# Antibody Fv design against Pneumocystis Mediator subunit 11

The target is Mediator of RNA polymerase II transcription subunit 11 from Pneumocystis, part of the complex that links transcriptional regulators to the polymerase. The site is almost entirely helical and mixes aliphatic patches with charged side chains, many of them acidic.

Target sequence: MDKVQSRLKQLNEIEKKISSLLREGGLAIEIIVKKSTTKEDESLLKDAFQSHVEKYMELLEDVSVQLRNQVKALEEDRVPINTIPKLQDFAREKNIENWKKVEMFLKKLQVEQKEL

Starting Fv: VH: QVQLVQSGAEVKKPGSSVKVSCKASGGSVIFLELSWVRQAPGQGLEWMGWIEPLFGITNYAQKFQGRVIITADESSNTAYMELNSLKSEDTAVYYCAKVGVGYDDSSGSYTRTGLDIWGQGTMVTVSS VL: DIVLTQTPLSLPVSLGDQASISCRSSQSLQRRYSKARLHWYLQKPGQSPKLLIYKVSNRASGVPDRFSGSGSGTDFTLKISRVEAEDLGVYFCSQDTVFSLNTFGAGTKLELK

This is the structural model for those sequences.
């Protein structure tokens, strides 16, 4: 009873973080399409983009860790064992891959904005 | 370089409201992530909330939820913090400050910093 | 909320001494792919706070290399290798993790003797 309520609360918090994750990603994309009128504002737009991508990545890391903890807890509660480690490995690999892709994109965008 | 200049000192009665301004220069306020931080006399720093005006996003500390309103106005390039239902314990210096971007040696890339540019502060005194 | 506990609250020093200030968080600030969002500020009398160190160990622009930060998890340290008169004041640690509200430590007063 207490264990089920605790898990449902944890899953609800993860869901809230996923919503925040998607919001931060959307905000970063909205900045890409904005145009600035001055060089000072162009620099500030780059900073805002960096901020939202960084917030996105921090949320992605936290969600990934929390989901892995939930998968581990299911394994301990007698969910089929050979499925959970494969899902954990897959999620970790994708998270690392995505972090690298976004980091490369941000570095490219910062260089392009400076040269404009 | 962005600069933040705040409105002058205010003396208020209990139960009233105060609205402190924070004018940006060197860039448009709508692109800044701004926090409001206060400091009672002889006390430490207390974070009140932040605003990201470009998307109209605000976040307030629980202690101030329902009493604080943080806004920004693009045409005047000014952010505002309004604190309602003032009490004597609200006597403090109120600061606006922005988050910056700086280099992170460990990652080899740019990252959000802490609050890198601060306004000069606005003394608000609440007394009968 | 994440509580930051600074020690000591008062740190008397002589000029030229090494100084060390501790900040302990009530929850781990450890990140897998980046440093913790733990920052240090100096407030001199009558002035606004000034950012010294961001994300554990990065010195802000114009901050001398005698200031260094370190730590991980729940324990963080600011060190000053040789204290100068301009370093006197109150030092605050701060965290601004995306998932929790921003908080400050209570401050450490660095003072002569």
């Amino acid at each position: 009873m207490d264990k089920v309520q605790s898990r449902l609360k944890q899953l609800n918090e993860i869901e809230k973080k996923i919503s925040s994750l998607l919001r931060e990603g959307g905000l970063a994309i909205e900045i890409i399409v904005k145009k600035s009128t001055t060089k000072e504002d162009e620099s500030l737009l780059k900073d805002a983009f960096q901020s939202h991508v960084e917030k996105y990545m921090e949320l992605l890391e936290d969600v990934s860790v929390q989901l892995r903890n939930q998968v581990k807890a299911l394994e301990e509660d007698r969910v089929p064992i050979n499925t959970i480690p494969k899902l954990q490995d897959f999620a970790r690999e994708k998270n690392i891959e995505n972090w690298k892709k976004v980091e490369m994109f941000l570095k490219k965008l910062q260089v392009e904005q400076k040269e404009l | 370089q962005v600069q933040l200049v705040q409105s002058g000192a205010e003396v208020k009665k209990p139960g009233s409201s105060v609205k402190v301004s924070c004018k940006a220069s060197g860039g448009s306020v709508i692109f800044l992530e701004l926090s409001w931080v206060r400091q009672a006399p002889g006390q430490g720093l207390e974070w009140m909330g932040w605003i990201e005006p470009l998307f109209g996003i605000t976040n307030y500390a629980q202690k101030f939820q329902g009493r604080v309103i943080i806004t920004a106005d693009e045409s005047s390039n000014t952010a505002y913090m309004e604190l309602n239902s003032l009490k004597s314990e609200d006597t403090a210096v109120y600061y606006c400050a922005k988050v910056g971007v700086g280099y992170d040696d460990s990652s080899g890339s740019y990252t959000r910093t802490g609050l890198d540019i601060w306004g000069q502060g606005t003394m608000v005194t609440v007394s009968s | 909320d994440i509580v930051l506990t600074q020690t000591p609250l008062s740190l008397p020093v002589s000029l030229g001494d090494q100084a060390s200030i501790s900040c302990r968080s009530s929850q781990s600030l450890q990140r897998r792919y980046s440093k913790a969002r733990l920052h240090w500020y100096l407030q001199k009398p009558g002035q606004s706070p000034k950012l010294l160190i961001y994300k554990v160990s990065n010195r802000a622009s114009g901050v001398p290399d005698r200031f260094s930060g370190s730590g991980s998890g729940t324990d963080f340290t600011l060190k000053i290798s040789r204290v100068e008169a301009e370093d006197l004041g109150v030092y605050f640690c701060s965290q601004d993790t995306v998932f929790s509200l921003n908080t400050f430590g209570a401050g450490t007063k660095l003072e002569l003797k």

All structures and binding effects described here are computed predictions, not measurements. Binder residues carry the prefix H: (heavy chain) or L: (light chain), and unprefixed residues belong to the target. Numbering runs sequentially along each chain. Each variant is built on and compared with the parent, the best design so far.

Variant 1. Incorporating H:F31Y is predicted to boost affinity. In CDR-H1, H:Phe31 rests against Asp41, Leu44 and Leu45, and H:Tyr31 keeps the same partners, so the contacts do not explain the gain. Possibly the hydroxyl suits the polar edge of the patch while the ring still covers the leucines. This variant becomes the parent.

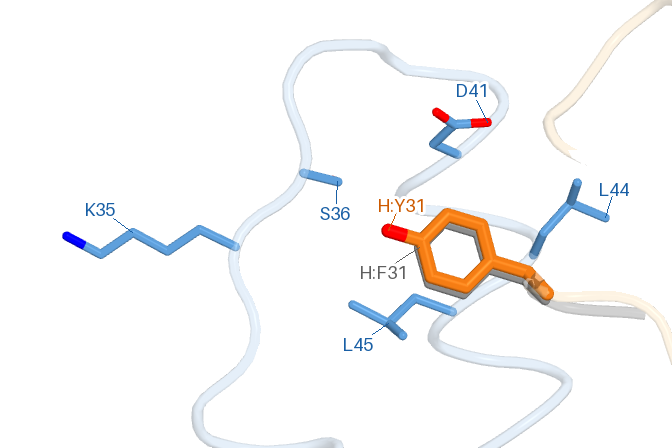
H:F31Y beside Asp41, Leu44 and Leu45, with the old side chain in gray, the new one in orange and target residues in blue. Throughout, dashed lines are the polar contacts of just the one model drawn; the text goes by what most predictions agree on, which may be fewer bonds.

Variant 2. Set against the parent, H:G27R is computed to bind about equally well. H:Gly27 in CDR-H1 only grazes Glu40, Asp41 and Leu44, whereas the arginine lies against Leu44. H:Phe55 also picks up Lys34, and H:Ile57 reaches Leu27. However, H:Val2 and H:Leu32 lose Leu44, and the backbone hydrogen bond between H:Ser28 and Asp41 disappears. Gains and losses appear to cancel, and the edit is not kept.

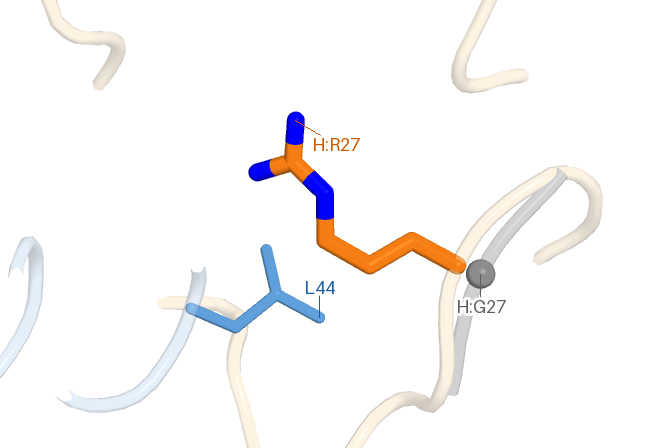
H:G27R beside Leu44, with the old binder laid onto the new pose.

Variant 3. With H:F55I, predicted binding deteriorates relative to the parent. The ring of H:Phe55 in CDR-H2 spans Leu27, Glu30, Ile31 and His52. Isoleucine keeps Leu27 and His52 but gives up Glu30 and Ile31. The smaller, branched side chain probably covers too little of this surface, and a new contact between H:Ile57 and Arg23 does not make up the difference. Phenylalanine stays.

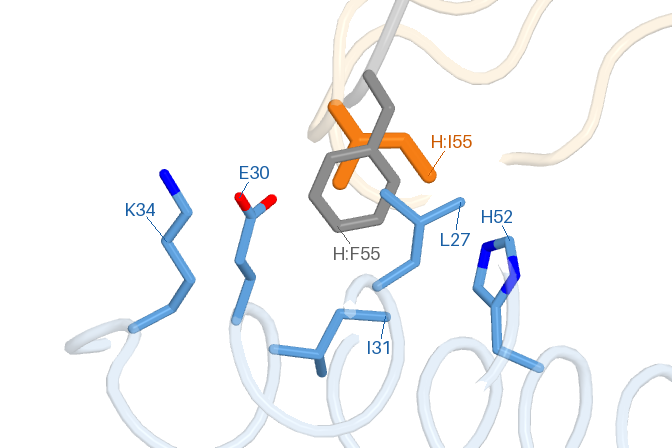
H:F55I with Leu27, Glu30, Ile31, Lys34 and His52.

Variant 4. Following H:R112S/L:F99L, the modelled complex shows improved binding. H:Arg112 in CDR-H3 hydrogen-bonds to Ser51 and leans on Ser51 and Glu54, but it puts a positive charge near Lys55. Serine gives up those side-chain contacts, removes the like-charge pairing, and adds a hydrogen bond to Glu54 alongside the existing backbone one. In CDR-L3, L:Leu99 keeps the phenylalanine's contacts with Lys17 and Leu59 and adds Ser20. Elsewhere, L:Arg31 gains a salt bridge with Asp62, and L:Arg37 settles against Glu58. Relief of repulsion and a better leucine fit are both plausible, but neither edit is tested alone. Both are carried forward.

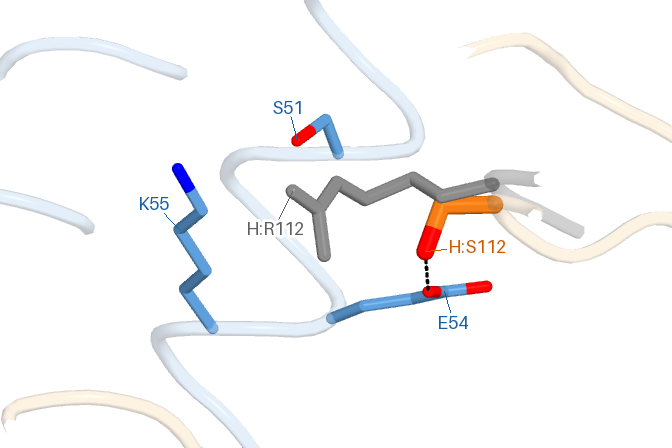
H:R112S with Ser51, Glu54 and Lys55.

Variant 5. Incorporating L:R37M is expected to reduce affinity sharply. L:Arg37 in CDR-L1 forms salt bridges with Glu54 and Glu58, which sit a helical turn apart. Methionine is long but uncharged, and it hardly reaches either. CDR-H3 is affected too: H:Ser112 loses its hydrogen bonds to Glu54, and H:Tyr110 trades its backbone hydrogen bond to Gln50 for simple packing. L:Leu99 gains a contact with Asp62, apparently a poor exchange for a polar network that the arginine seems to hold together. The edit is dropped.

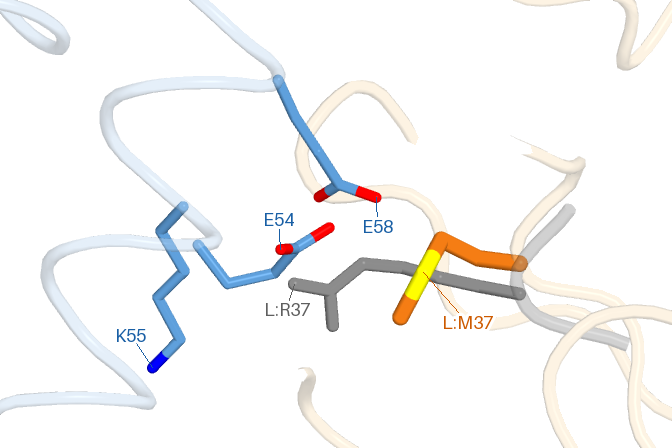
L:R37M with Glu54, Lys55 and Glu58.

Variant 6. Compared with the parent, H:S28R is predicted to bind far worse. H:Ser28 in CDR-H1 makes a backbone hydrogen bond with Asp41. The arginine variant cannot be placed reliably on the target, so it offers no contacts to interpret. A bulky side chain may disturb the loop's close approach, even though the nearby acid would seem to welcome a positive charge. The parent is retained.

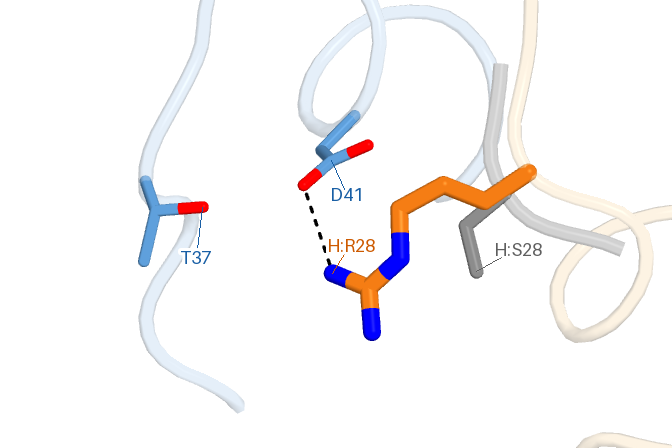
H:S28R near Thr37 and Asp41.

Variant 7. With H:L32Y, computed binding deteriorates greatly. H:Leu32 in CDR-H1 makes an aliphatic contact with Leu44, which H:Val2 and H:Tyr31 also touch. With tyrosine, the binding geometry becomes uncertain. One possible reason is that a large ring with a polar tip does not fit this shared space. Leucine stays.

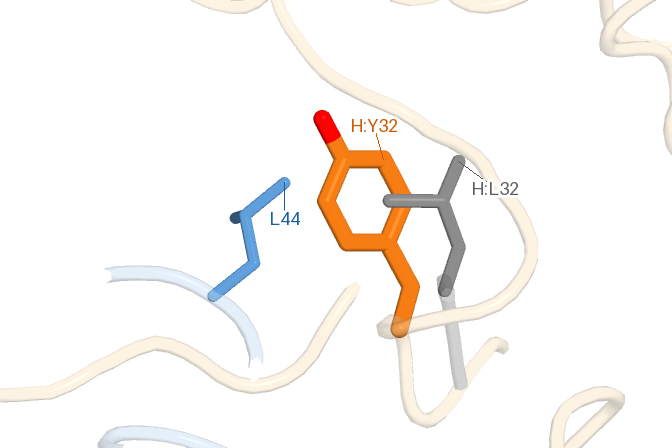
H:L32Y beside Leu44.

Variant 8. Following L:Y33F, the modelled complex shows essentially unchanged binding. Both rings lie against Glu61 from CDR-L1, which suggests that the hydroxyl contributes little here. The parent keeps its tyrosine.

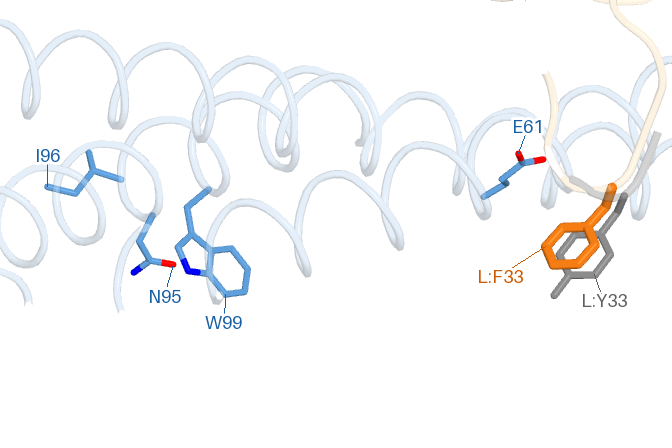
L:Y33F with Glu61, Asn95, Ile96 and Trp99.

Variant 9. Incorporating L:V98M is predicted to reduce affinity by a large margin. L:Val98 in CDR-L3 sits against Lys55, Glu58 and Leu59. Methionine keeps these partners and even adds a backbone hydrogen bond with Glu58. However, L:Arg31 and L:Arg37 lose their packing against Glu58, and H:Val101 loses Gln50. The longer side chain probably crowds its neighbours, so an edit that looks favorable locally carries a cost across the interface. It is not kept.

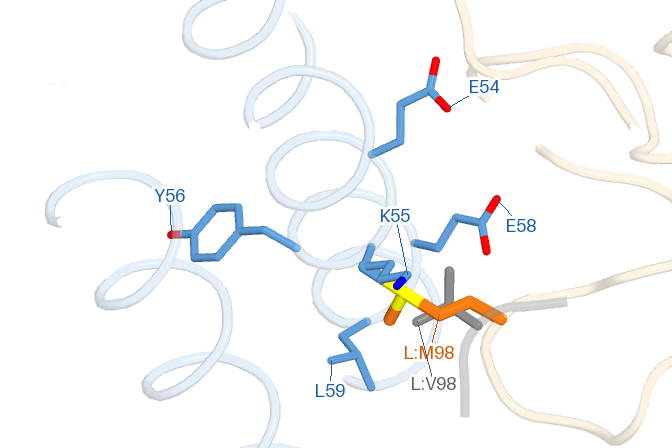
L:V98M with Glu54, Lys55, Tyr56, Glu58 and Leu59.

Variant 10. Set against the parent, L:R37E comes out far worse in predicted binding. The edit reverses the charge of the side chain that bridges Glu54 and Glu58, and no dependable bound arrangement emerges. Repulsion from those glutamates is likely, although variant 5 suggests that losing the arginine is already very costly without it. The parent stands.

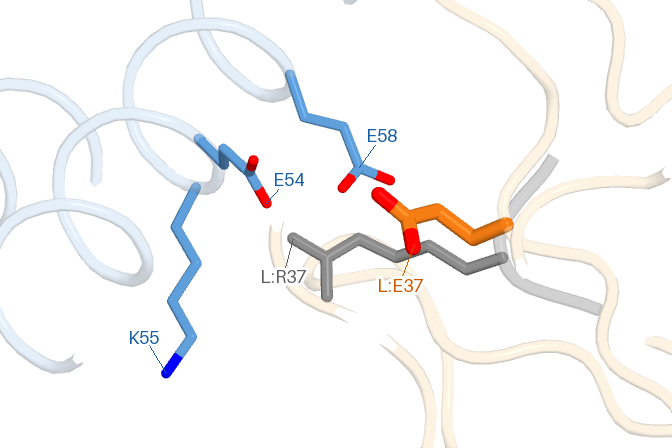
L:R37E with Glu54, Lys55 and Glu58.

Variant 11. With H:Y31F/L:R37E, predicted binding deteriorates severely relative to the parent. The heavy-chain edit restores the starting phenylalanine at the position facing Asp41, Leu44 and Leu45, and the light-chain edit repeats the charge reversal opposite Glu54 and Glu58. The placement of the Fv is again unreliable. L:R37E causes a large loss by itself, so any added cost of the reversion cannot be read here. Neither edit is kept.

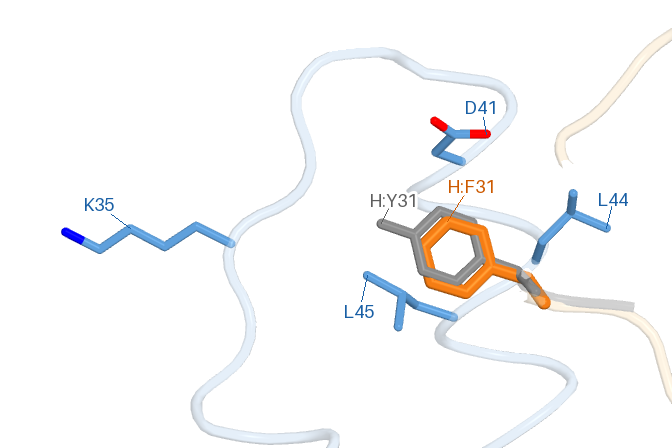
H:Y31F with Lys35, Asp41, Leu44 and Leu45.

Variant 12. Following H:S112E, the complex is computed to show heavily impaired binding. H:Ser112 hydrogen-bonds to Glu54 through both backbone and side chain, whereas the glutamate variant has no trustworthy binding geometry. A carboxylate close to Glu54 is probably repelled, and nearby Lys55 does not appear to compensate. Serine stays.

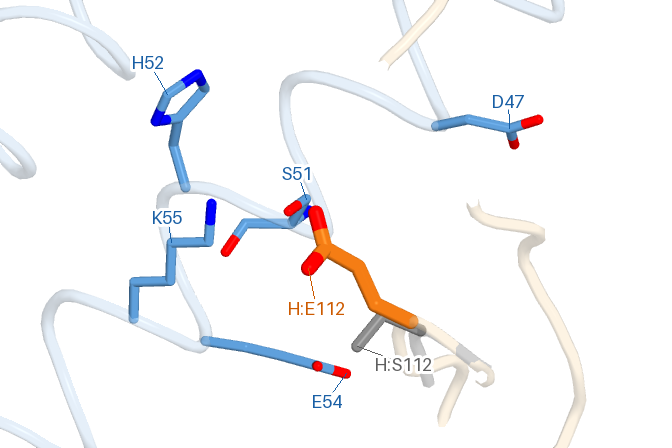
H:S112E with Asp47, Ser51, His52, Glu54 and Lys55, the variant laid onto the parent's pose.

Variant 13. Incorporating L:R32I is expected to boost affinity. In the parent, L:Arg32 of CDR-L1 engages Glu61 only through a backbone hydrogen bond, with no salt bridge. Isoleucine preserves that bond and also nestles against Glu61, which may account for the gain. Removing the charge could help as well, since the arginine lies near the target's Arg68 in the starting design, though that proximity is not evident in the parent. This variant becomes the parent.

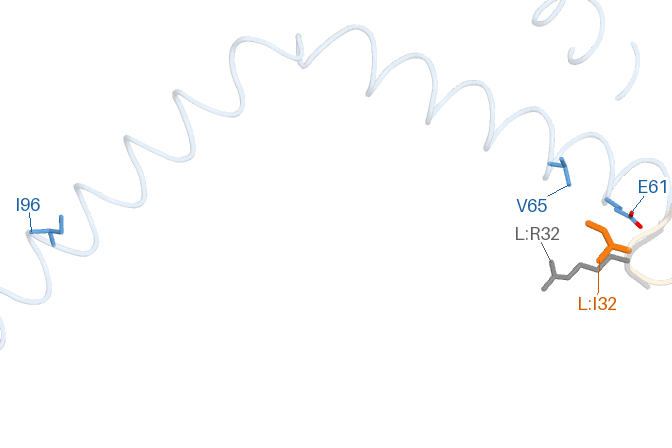
L:R32I with Glu61, Val65 and Ile96.

Variant 14. Compared with the parent, H:L32V/H:S112I is predicted to be about equivalent. H:Val32 maintains the leucine's contact with Leu44. H:Ile112 keeps the backbone hydrogen bond with Glu54 and replaces serine's side-chain bond with packing against Gln50, Ser51 and Glu54. Meanwhile, L:Arg37 loses its salt bridge with Glu54. The added packing may offset the lost polar contacts, but the effects of the two edits cannot be separated. Neither is carried forward.

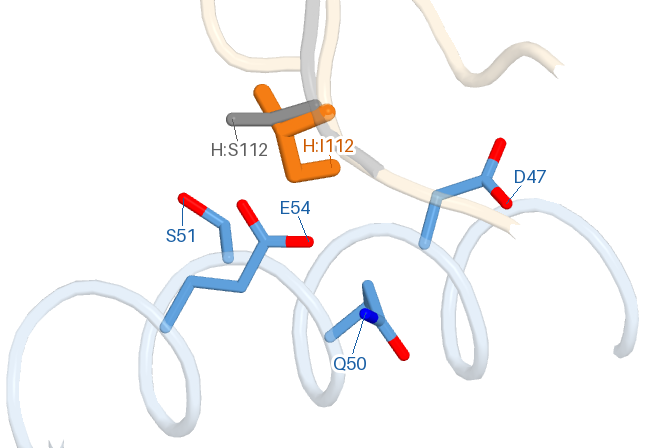
H:S112I with Asp47, Gln50, Ser51 and Glu54.

The best design overall is variant 13, which carries H:F31Y/H:R112S/L:R32I/L:F99L. It is predicted to bind far better than the starting Fv, and its interface is modelled with confidence.

Final Fv: VH: QVQLVQSGAEVKKPGSSVKVSCKASGGSVIYLELSWVRQAPGQGLEWMGWIEPLFGITNYAQKFQGRVIITADESSNTAYMELNSLKSEDTAVYYCAKVGVGYDDSSGSYTSTGLDIWGQGTMVTVSS VL: DIVLTQTPLSLPVSLGDQASISCRSSQSLQRIYSKARLHWYLQKPGQSPKLLIYKVSNRASGVPDRFSGSGSGTDFTLKISRVEAEDLGVYFCSQDTVLSLNTFGAGTKLELK

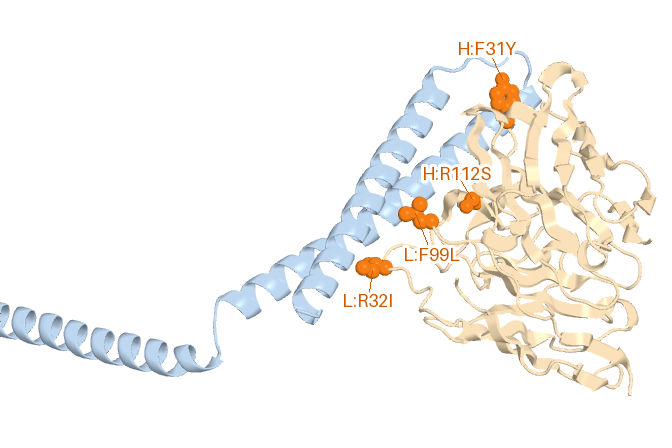
The whole final complex, with the target in pale blue, the binder in pale orange and the side chains that differ from the start as orange spheres.

The predictions favor a binder that meets the target's acidic stripe with well-placed positive charges. L:Arg37 pairs with Glu54 and Glu58, and neither methionine nor glutamate can stand in for it. L:Lys55 pairs with Glu54 and L:Arg31 with Glu61 and Asp62, though neither position is varied. Charge is not needed everywhere along the stripe: isoleucine is preferred to arginine at L:32, and tyrosine or phenylalanine serves at L:33. An uncharged residue at H:112 and leucine at L:99 appear suitable, on the evidence of combined edits only.

On the aliphatic patches, the predictions favor tyrosine at H:31 over Leu44 and Leu45, a modest aliphatic side chain at H:32, and phenylalanine at H:55 across Leu27 and Ile31. They also favor keeping the compact serine at H:28 and valine at L:98. The changes to avoid are added bulk at H:28, H:32 or L:98, loss of the ring at H:55, loss of the arginine at L:37, and acidic side chains facing Glu54 or Glu58.